Target, UPF0102 protein CKL_1410 from Clostridium kluyveri: MHSFNKDIGSLGEDIAKNYLNQIGYTVLERNFRCKVGEIDIIGKDGDYICFIEVKSRYGKLYGNPCESVNYPKRLKIYKAANIYMLRKKLFKFNFRFDVIEIIFNTYNDVPSIKLIKDAFQI

Starting nanobody (VHH), numbered sequentially along the chain: QVQLVESGGGLVQPGGRLRLSCAASGFTFSRSAMQWYRQSPGTERELVAAINWDGEVLDYGDSVKGRFTISRDNAKTTVYLEMNSLKPEDTATYYCSALANQRFYWGRGTQVTVSS

A model of the two together, with the target as the first chain:
Amino acid sequence: MHSFNKDIGSLGEDIAKNYLNQIGYTVLERNFRCKVGEIDIIGKDGDYICFIEVKSRYGKLYGNPCESVNYPKRLKIYKAANIYMLRKKLFKFNFRFDVIEIIFNTYNDVPSIKLIKDAFQI
Amino acid sequence: QVQLVESGGGLVQPGGRLRLSCAASGFTFSRSAMQWYRQSPGTERELVAAINWDGEVLDYGDSVKGRFTISRDNAKTTVYLEMNSLKPEDTATYYCSALANQRFYWGRGTQVTVSS
């Protein structure tokens, strides 16, 4: 269905991918899904495999605080991360969970980007 | 410090069975995924089986599916691998692995040799 503009979720994921590449991540995969959960972006930052949750929203200029990923979502992300690491044989790496927030505003085309490395642990 | 100690390996004839055990300590076992990997000389380590903290089996390697069963006992902090209908190609060093603290930990391994 294409009766809507590309929503800010999809646009935010594209922006997040490009930003992550710019700051030195290697983006390995997007929208990984398995029976136990799903992951928005999977990247590599040095010796870490990063499982990245993308949050997109409109916000004020001085912004809302980044909403934390709730426990049920964290558990699904953790389970999916385990599957990814095992399937890709990434047993030489440590992994972490990052959150990237894309905050659109109403006065220009330039979103604010807030990356929180190691945003939560299990 | 994390410790994983495998046992139960040995020499067995084709069609035989073995049960491997892995005693774990030094981390929160009840919140950690546990796995068995194996490696033959000249090959890379391959996943044999993986089990989540709640007892849900996450995967079996294609070559062992239907023959091997992973299980865990959280009270004893032990993970098991029941190996049935063993074949010569199952000959390998078997490693217990824990996915804890967002990284992999490894045991020293136990040798399984299937030979007539």

The site comprised the target's helical stretch from Tyr71 to Arg87, the loop bearing Lys89 to Phe91, and a strand containing Phe95. Initially, binder Trp53 lay against the helix, Leu99 and Gln102 met target Phe95, and binder Phe104 and Trp106 covered target Phe91. All structures and binding effects described here were calculated, and none was measured.

R31N+S32V+N52I was a better predicted binder than the starting design and became the reference. Binder residue 31 gave up its hydrogen bond to target Tyr71, Val32 remained marginal, and Ile52 only grazed target Lys35 and Ile83. The gain may have been indirect, since binder Asp54 and Glu56 formed salt bridges to target Lys35.

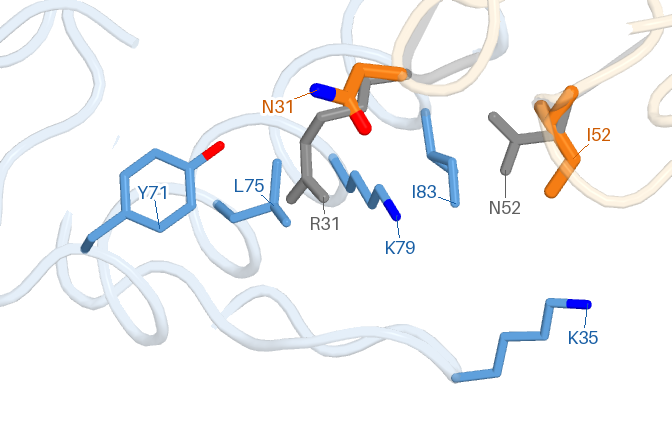
R31N and N52I near target Lys35, Tyr71 and Ile83, with the old binder laid onto the new pose (old side chains gray, new orange, target blue). In every panel, a dashed line is a polar contact in that particular model; some don't hold up in repeat predictions, and the text doesn't count them.

L58F left predicted binding about the same, so the reference stayed. In CDR2, leucine had touched target Leu86, while phenylalanine also reached Ile83 and Arg87. The wider coverage was perhaps offset by the loss of salt bridges to target Lys35 and Lys89.

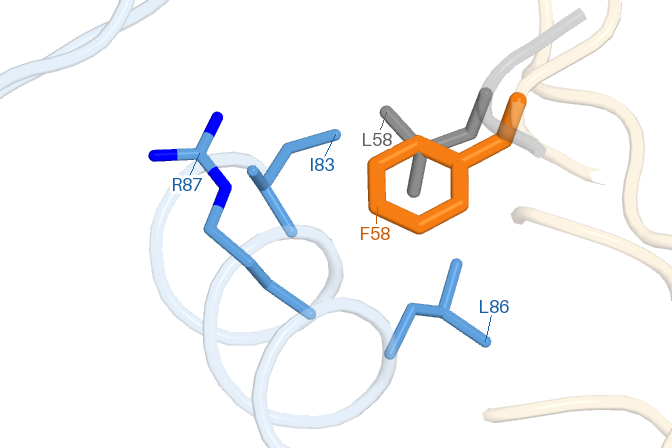
L58F beside target Ile83, Leu86 and Arg87.

N31R+L99I+Q102N scored below the reference. In CDR3, Ile99 kept target Asn82 and Phe95 but lost Met85, Leu86 and a backbone hydrogen bond to Tyr78. The shorter Asn102 lacked glutamine's hydrogen bonds to the target's Phe95 backbone. Either loss could have mattered, whereas binder Arg31 made only glancing contact.

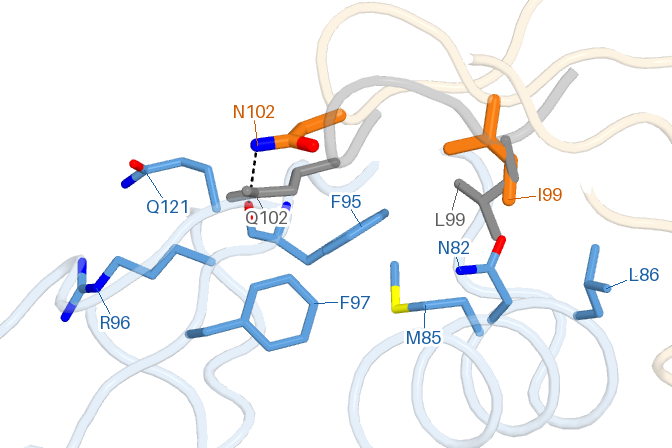
Q102N and L99I near target Asn82, Met85, Leu86 and Phe95.

The calculation strongly disfavored I52T+A100I+R103K. None of the new side chains held a steady contact, whereas binder Arg103 had rested on target Asn94. The salt bridge from binder Asp54 to target Lys35 also disappeared. The old contacts were mostly light and did not readily explain so large a drop.

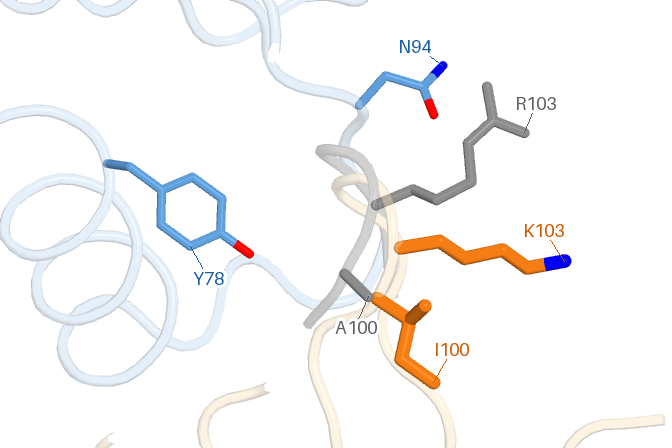
R103K and A100I with target Tyr78 and Asn94.

I52F was predicted to weaken binding. Unlike the lightly engaged isoleucine, the ring pressed against target Leu75, Tyr78 and Lys79. However, the pose shifted and neighboring binder Trp53 left target Val36, Asn82 and Ile83, suggesting that the added bulk displaced useful packing.

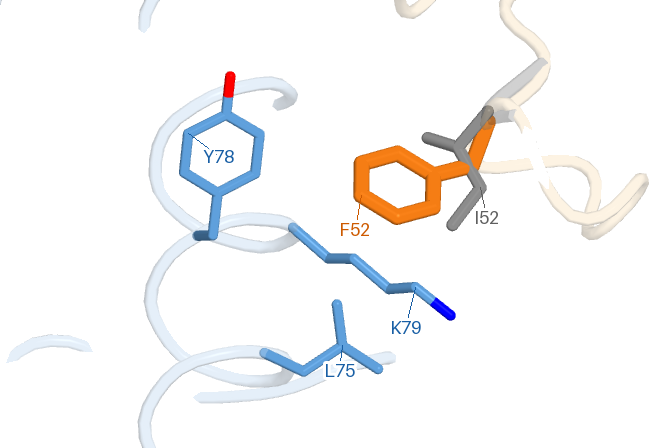
I52F near target Leu75, Tyr78 and Lys79, with the old binder laid onto the new pose.

W53N+A100G+Q102M was a poorer predicted binder than the reference. Binder Trp53 had covered target Val36, Lys79, Asn82 and Ile83, but asparagine merely brushed Lys79. Binder Gly100 stayed marginal. Met102 preserved the backbone pairing with target Phe95 but had no side-chain amide for hydrogen bonding, and it lost glutamine's packing.

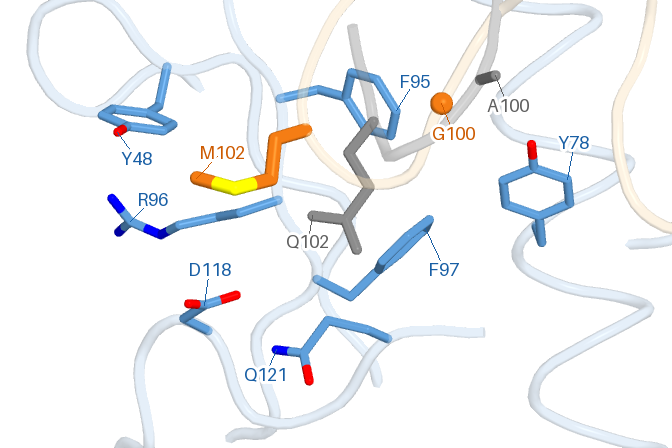
Q102M and A100G near target Tyr78, Phe95, Phe97 and Gln121.

A33F+I52S+R103P scored far below the reference. In CDR1, Phe33 leaned on target Lys79 and Asn82, a closer engagement than alanine's, while Ser52 hardly reached the target and Pro103 lost target Asn94. The pose shifted, stripping binder Trp53 of much of its earlier packing. A large ring against the helix or a proline constraining CDR3 could have been responsible.

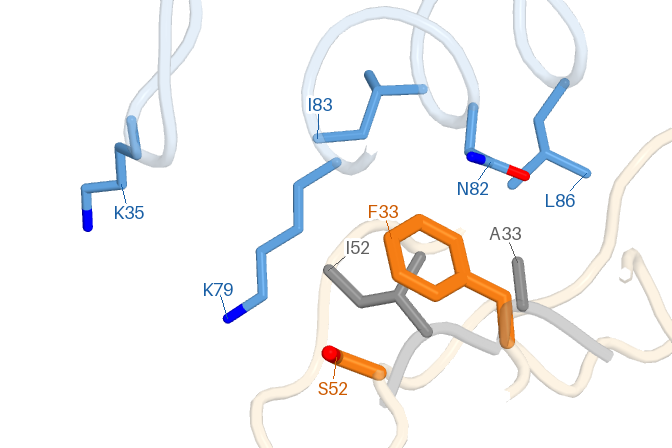
A33F and I52S near target Lys35, Lys79, Asn82 and Leu86.

D54Y+A100L made little difference to the score and was not kept. Binder Tyr54 could not maintain aspartate's salt bridge to target Lys35, and Leu100, like alanine, only skimmed target Tyr78. New framework contacts, from binder Arg45 and Leu47 to target Phe91 and Lys89 respectively, may have compensated.

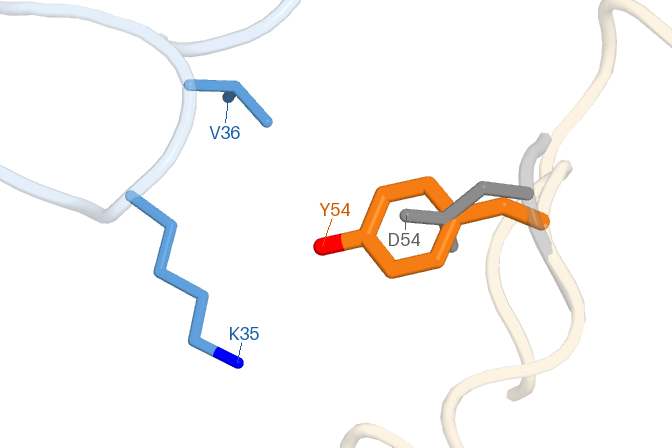
D54Y beside target Lys35 and Val36.

F104T scored about level with the reference, which was retained. The CDR3 phenylalanine had filled a hydrophobic patch formed by target Met85, Leu86, Leu90 and Phe91. Threonine instead hydrogen-bonded to the Phe91 backbone, and binder Gln102 gained a hydrogen bond to target Asp118. Polar contacts apparently made up for the ring.

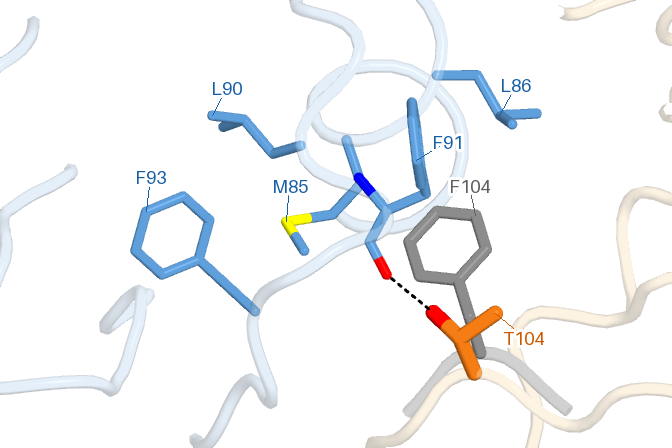
F104T at target Met85, Leu86, Leu90 and Phe91.

A33T was predicted to strengthen binding greatly and became the reference. Alanine had scarcely reached target Asn82 and Leu86, whereas threonine, small but carrying a hydroxyl, hydrogen-bonded to Asn82. The pose shifted, and framework Tyr37 and Arg45 formed hydrogen bonds with target Leu86 and Lys89 respectively, although binder Trp53 lost earlier packing. The benefit probably came from both the local bond and this reseating.

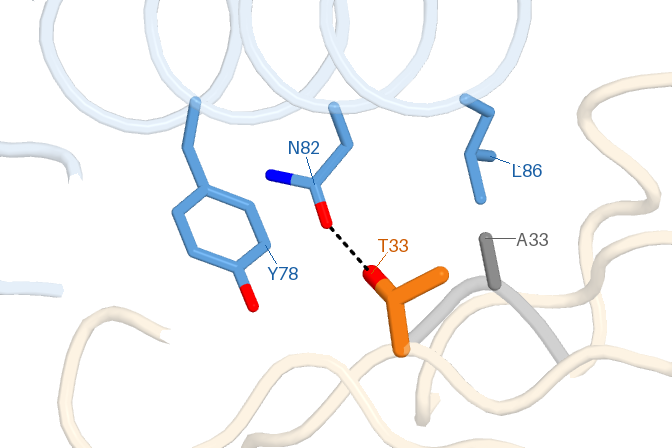
A33T near target Tyr78, Asn82 and Leu86.

Q102Y+F104N was far inferior by the score. Binder Tyr102 lay against target Phe95, Phe97 and Gln121 and bonded to the Ile122 backbone, but lost glutamine's hydrogen bonds to Phe95 and Asp118. Binder Asn104 retained only target Phe91 from the hydrophobic patch. The pose moved, and the framework hydrogen bonds just gained were lost.

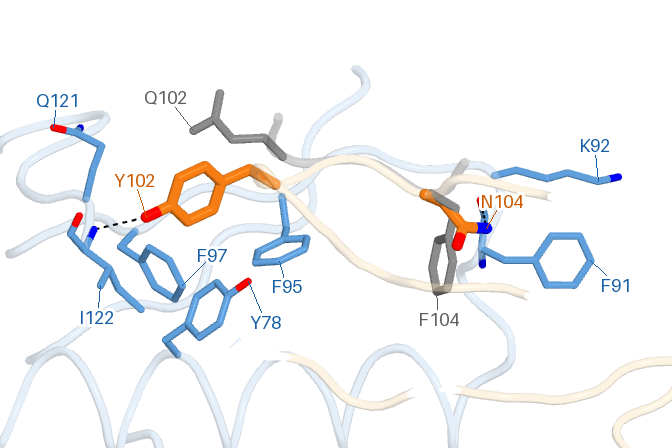
Q102Y and F104N near target Phe91, Phe95, Phe97, Gln121 and Ile122.

Q35M+L99W was heavily disfavored by the calculation. Binder Met35 touched target Leu86 much as glutamine had, while Trp99 exchanged Leu86 for target Tyr78 and Ala81. Binder Tyr37 lost its hydrogen bond and Phe104 lost target Leu90, so the large indole may have crowded the surrounding interface.

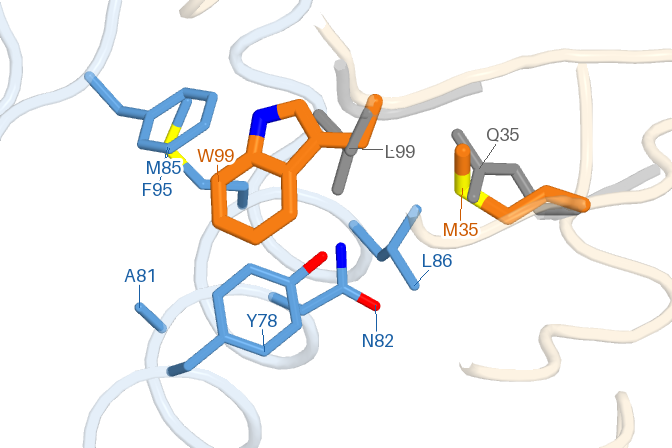
L99W and Q35M near target Tyr78, Ala81, Asn82, Leu86 and Phe95.

D59Y+L99V+Q102S was a much poorer predicted binder. Binder Tyr59 forfeited the salt bridge to target Arg87, and the shorter Val99 kept target Phe95 but not Asn82 or Leu86. Binder Ser102 still bonded to the Phe95 backbone but lost the backbone-to-backbone pairing and target Asp118. Each substitution removed something, so their shares could not be separated.

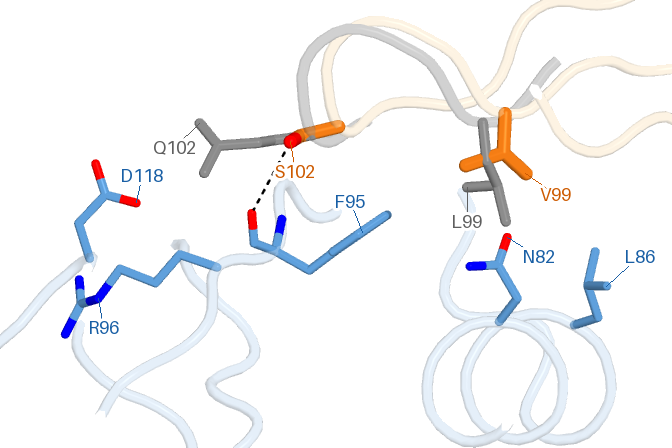
Q102S and L99V near target Asn82, Leu86, Phe95 and Asp118.

S30D+W53H scored above the reference and replaced it. Binder residue 30 had no steady contact before or after. Trp53 had rested on target Leu75, Tyr78 and Ile122, which His53 only brushed, while binder Ile52 gained packing against Tyr78. The smaller ring may have made room for its neighbor, though the contacts explained the gain only partly.

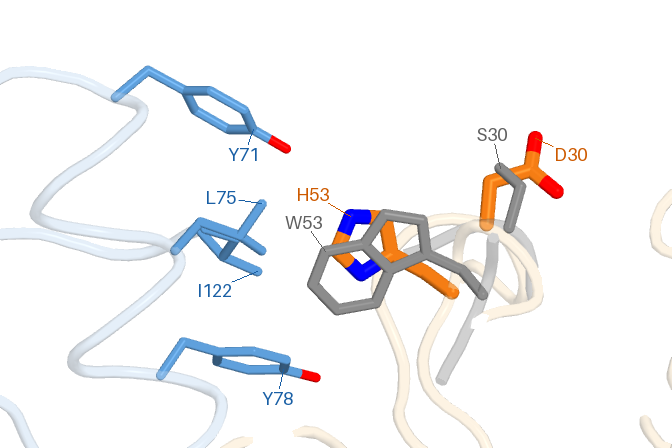
W53H and S30D with target Tyr71, Leu75, Tyr78 and Ile122.

I52D was predicted to weaken binding sharply. Aspartate formed a salt bridge with target Lys79 but gave up isoleucine's packing against Tyr78 and Lys79, and binder Thr33 lost its hydrogen bonds to Tyr78. The aromatic ring and the lysine's hydrocarbon stem apparently suited a nonpolar partner better than a charged one.

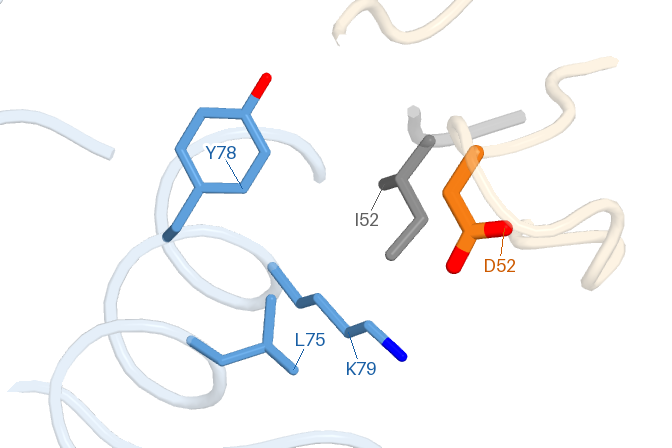
I52D beside target Leu75, Tyr78 and Lys79.

L58W+Q102K fell far below the reference in score. Binder Trp58 moved off target Lys79, kept Ile83 and reached Leu86 and Arg87. Binder Lys102 retained the backbone pairing with target Phe95 and formed a salt bridge to Asp118. Despite these plausible contacts, the pose shifted, breaking hydrogen bonds from binder Thr33 to target Tyr78 and from binder Tyr37 to target Leu86.

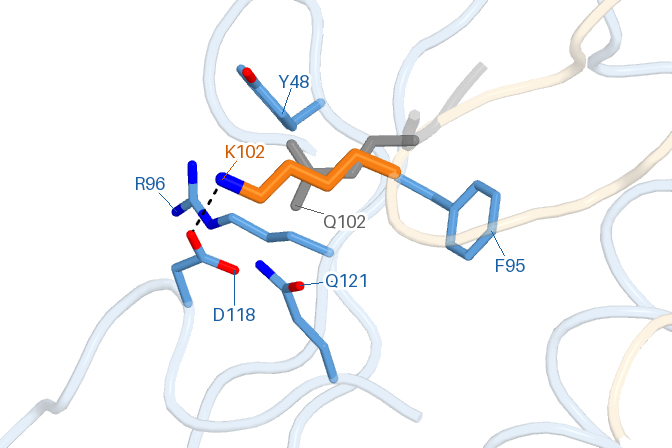
Q102K near target Phe95, Arg96, Asp118 and Gln121.

The calculation strongly disfavored A50S+E56K+F104Y. It could not place this variant reliably, so only the old contacts offered clues. Binder Ala50 had lain near target Leu86, Glu56 had paired with target Lys79, and Phe104 had filled the hydrophobic patch. Repulsion between lysines, or hydroxyls beside nonpolar surface, were possible causes.

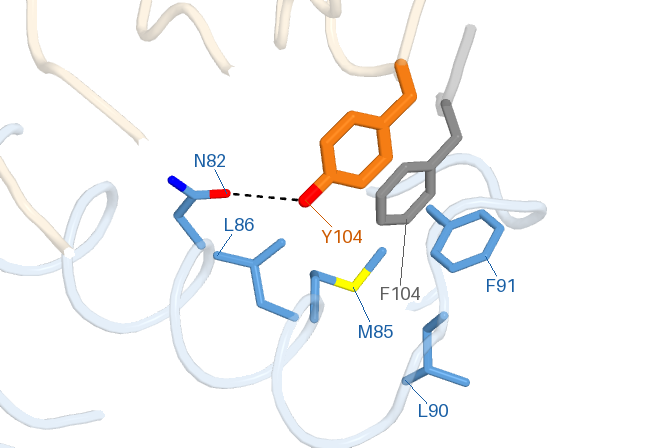
F104Y with target Met85, Leu86, Leu90 and Phe91.

L99F+F104P was greatly inferior by the score. Binder Phe99 spread onto target Met85, Leu90 and Phe91, taking over much of Phe104's patch, while Pro104 kept only Phe91. The pose shifted, and binder Thr33 lost its earlier hydrogen bonds to target Tyr78 and Asn82, gaining only a backbone bond to Asn82. Covering the patch from another position seemingly disturbed the fit along the helix.

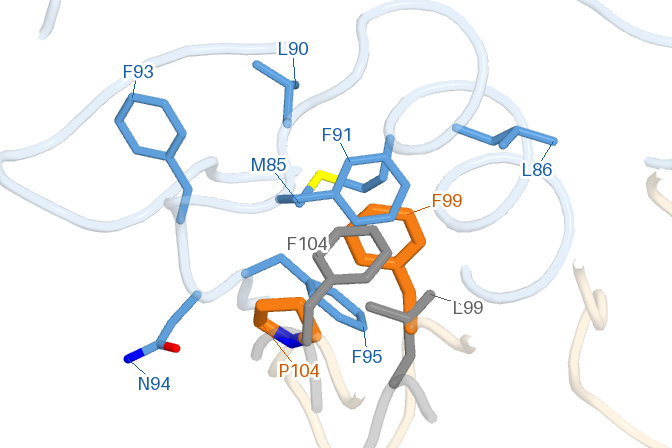
L99F and F104P near target Met85, Leu86, Leu90, Phe91 and Phe95.

The best design carried S30D+R31N+S32V+A33T+N52I+W53H and was a far better predicted binder than the start, with a confidently modelled interface: QVQLVESGGGLVQPGGRLRLSCAASGFTFDNVTMQWYRQSPGTERELVAAIIHDGEVLDYGDSVKGRFTISRDNAKTTVYLEMNSLKPEDTATYYCSALANQRFYWGRGTQVTVSS

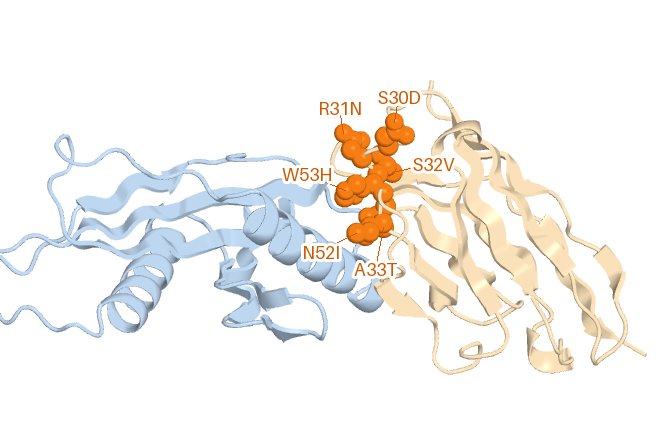
The whole final complex, with the target pale blue, the binder pale orange and side chains that differ from the start as orange spheres.

Along the target helix, the predictions favored a small hydrogen-bonding side chain at binder position 33, where threonine engaged target Tyr78 and Asn82, and a medium aliphatic one at 52, against target Tyr78 and Lys79. Phenylalanine and aspartate at 52 were each disfavored, while position 53 did not need tryptophan in the final pose. Binder Glu44, Glu56 and Asp59 complemented target Lys89, Lys79 and Arg87 respectively, and framework Tyr37, Arg45, Leu47 and Trp106 held the region from target Leu86 to Phe91.

In CDR3, the predictions favored Leu99 between target Asn82, Leu86 and Phe95, and Gln102 bonding to target Phe95 and Asp118. Every variant replacing either scored lower, though all carried other substitutions too. Binder Phe104 suited the hydrophobic patch, although threonine was tolerated in an earlier pose, as was phenylalanine for binder Leu58. The calculations argued against adding bulk or a salt bridge at the expense of the hydrogen bonds from binder Thr33 and Tyr37.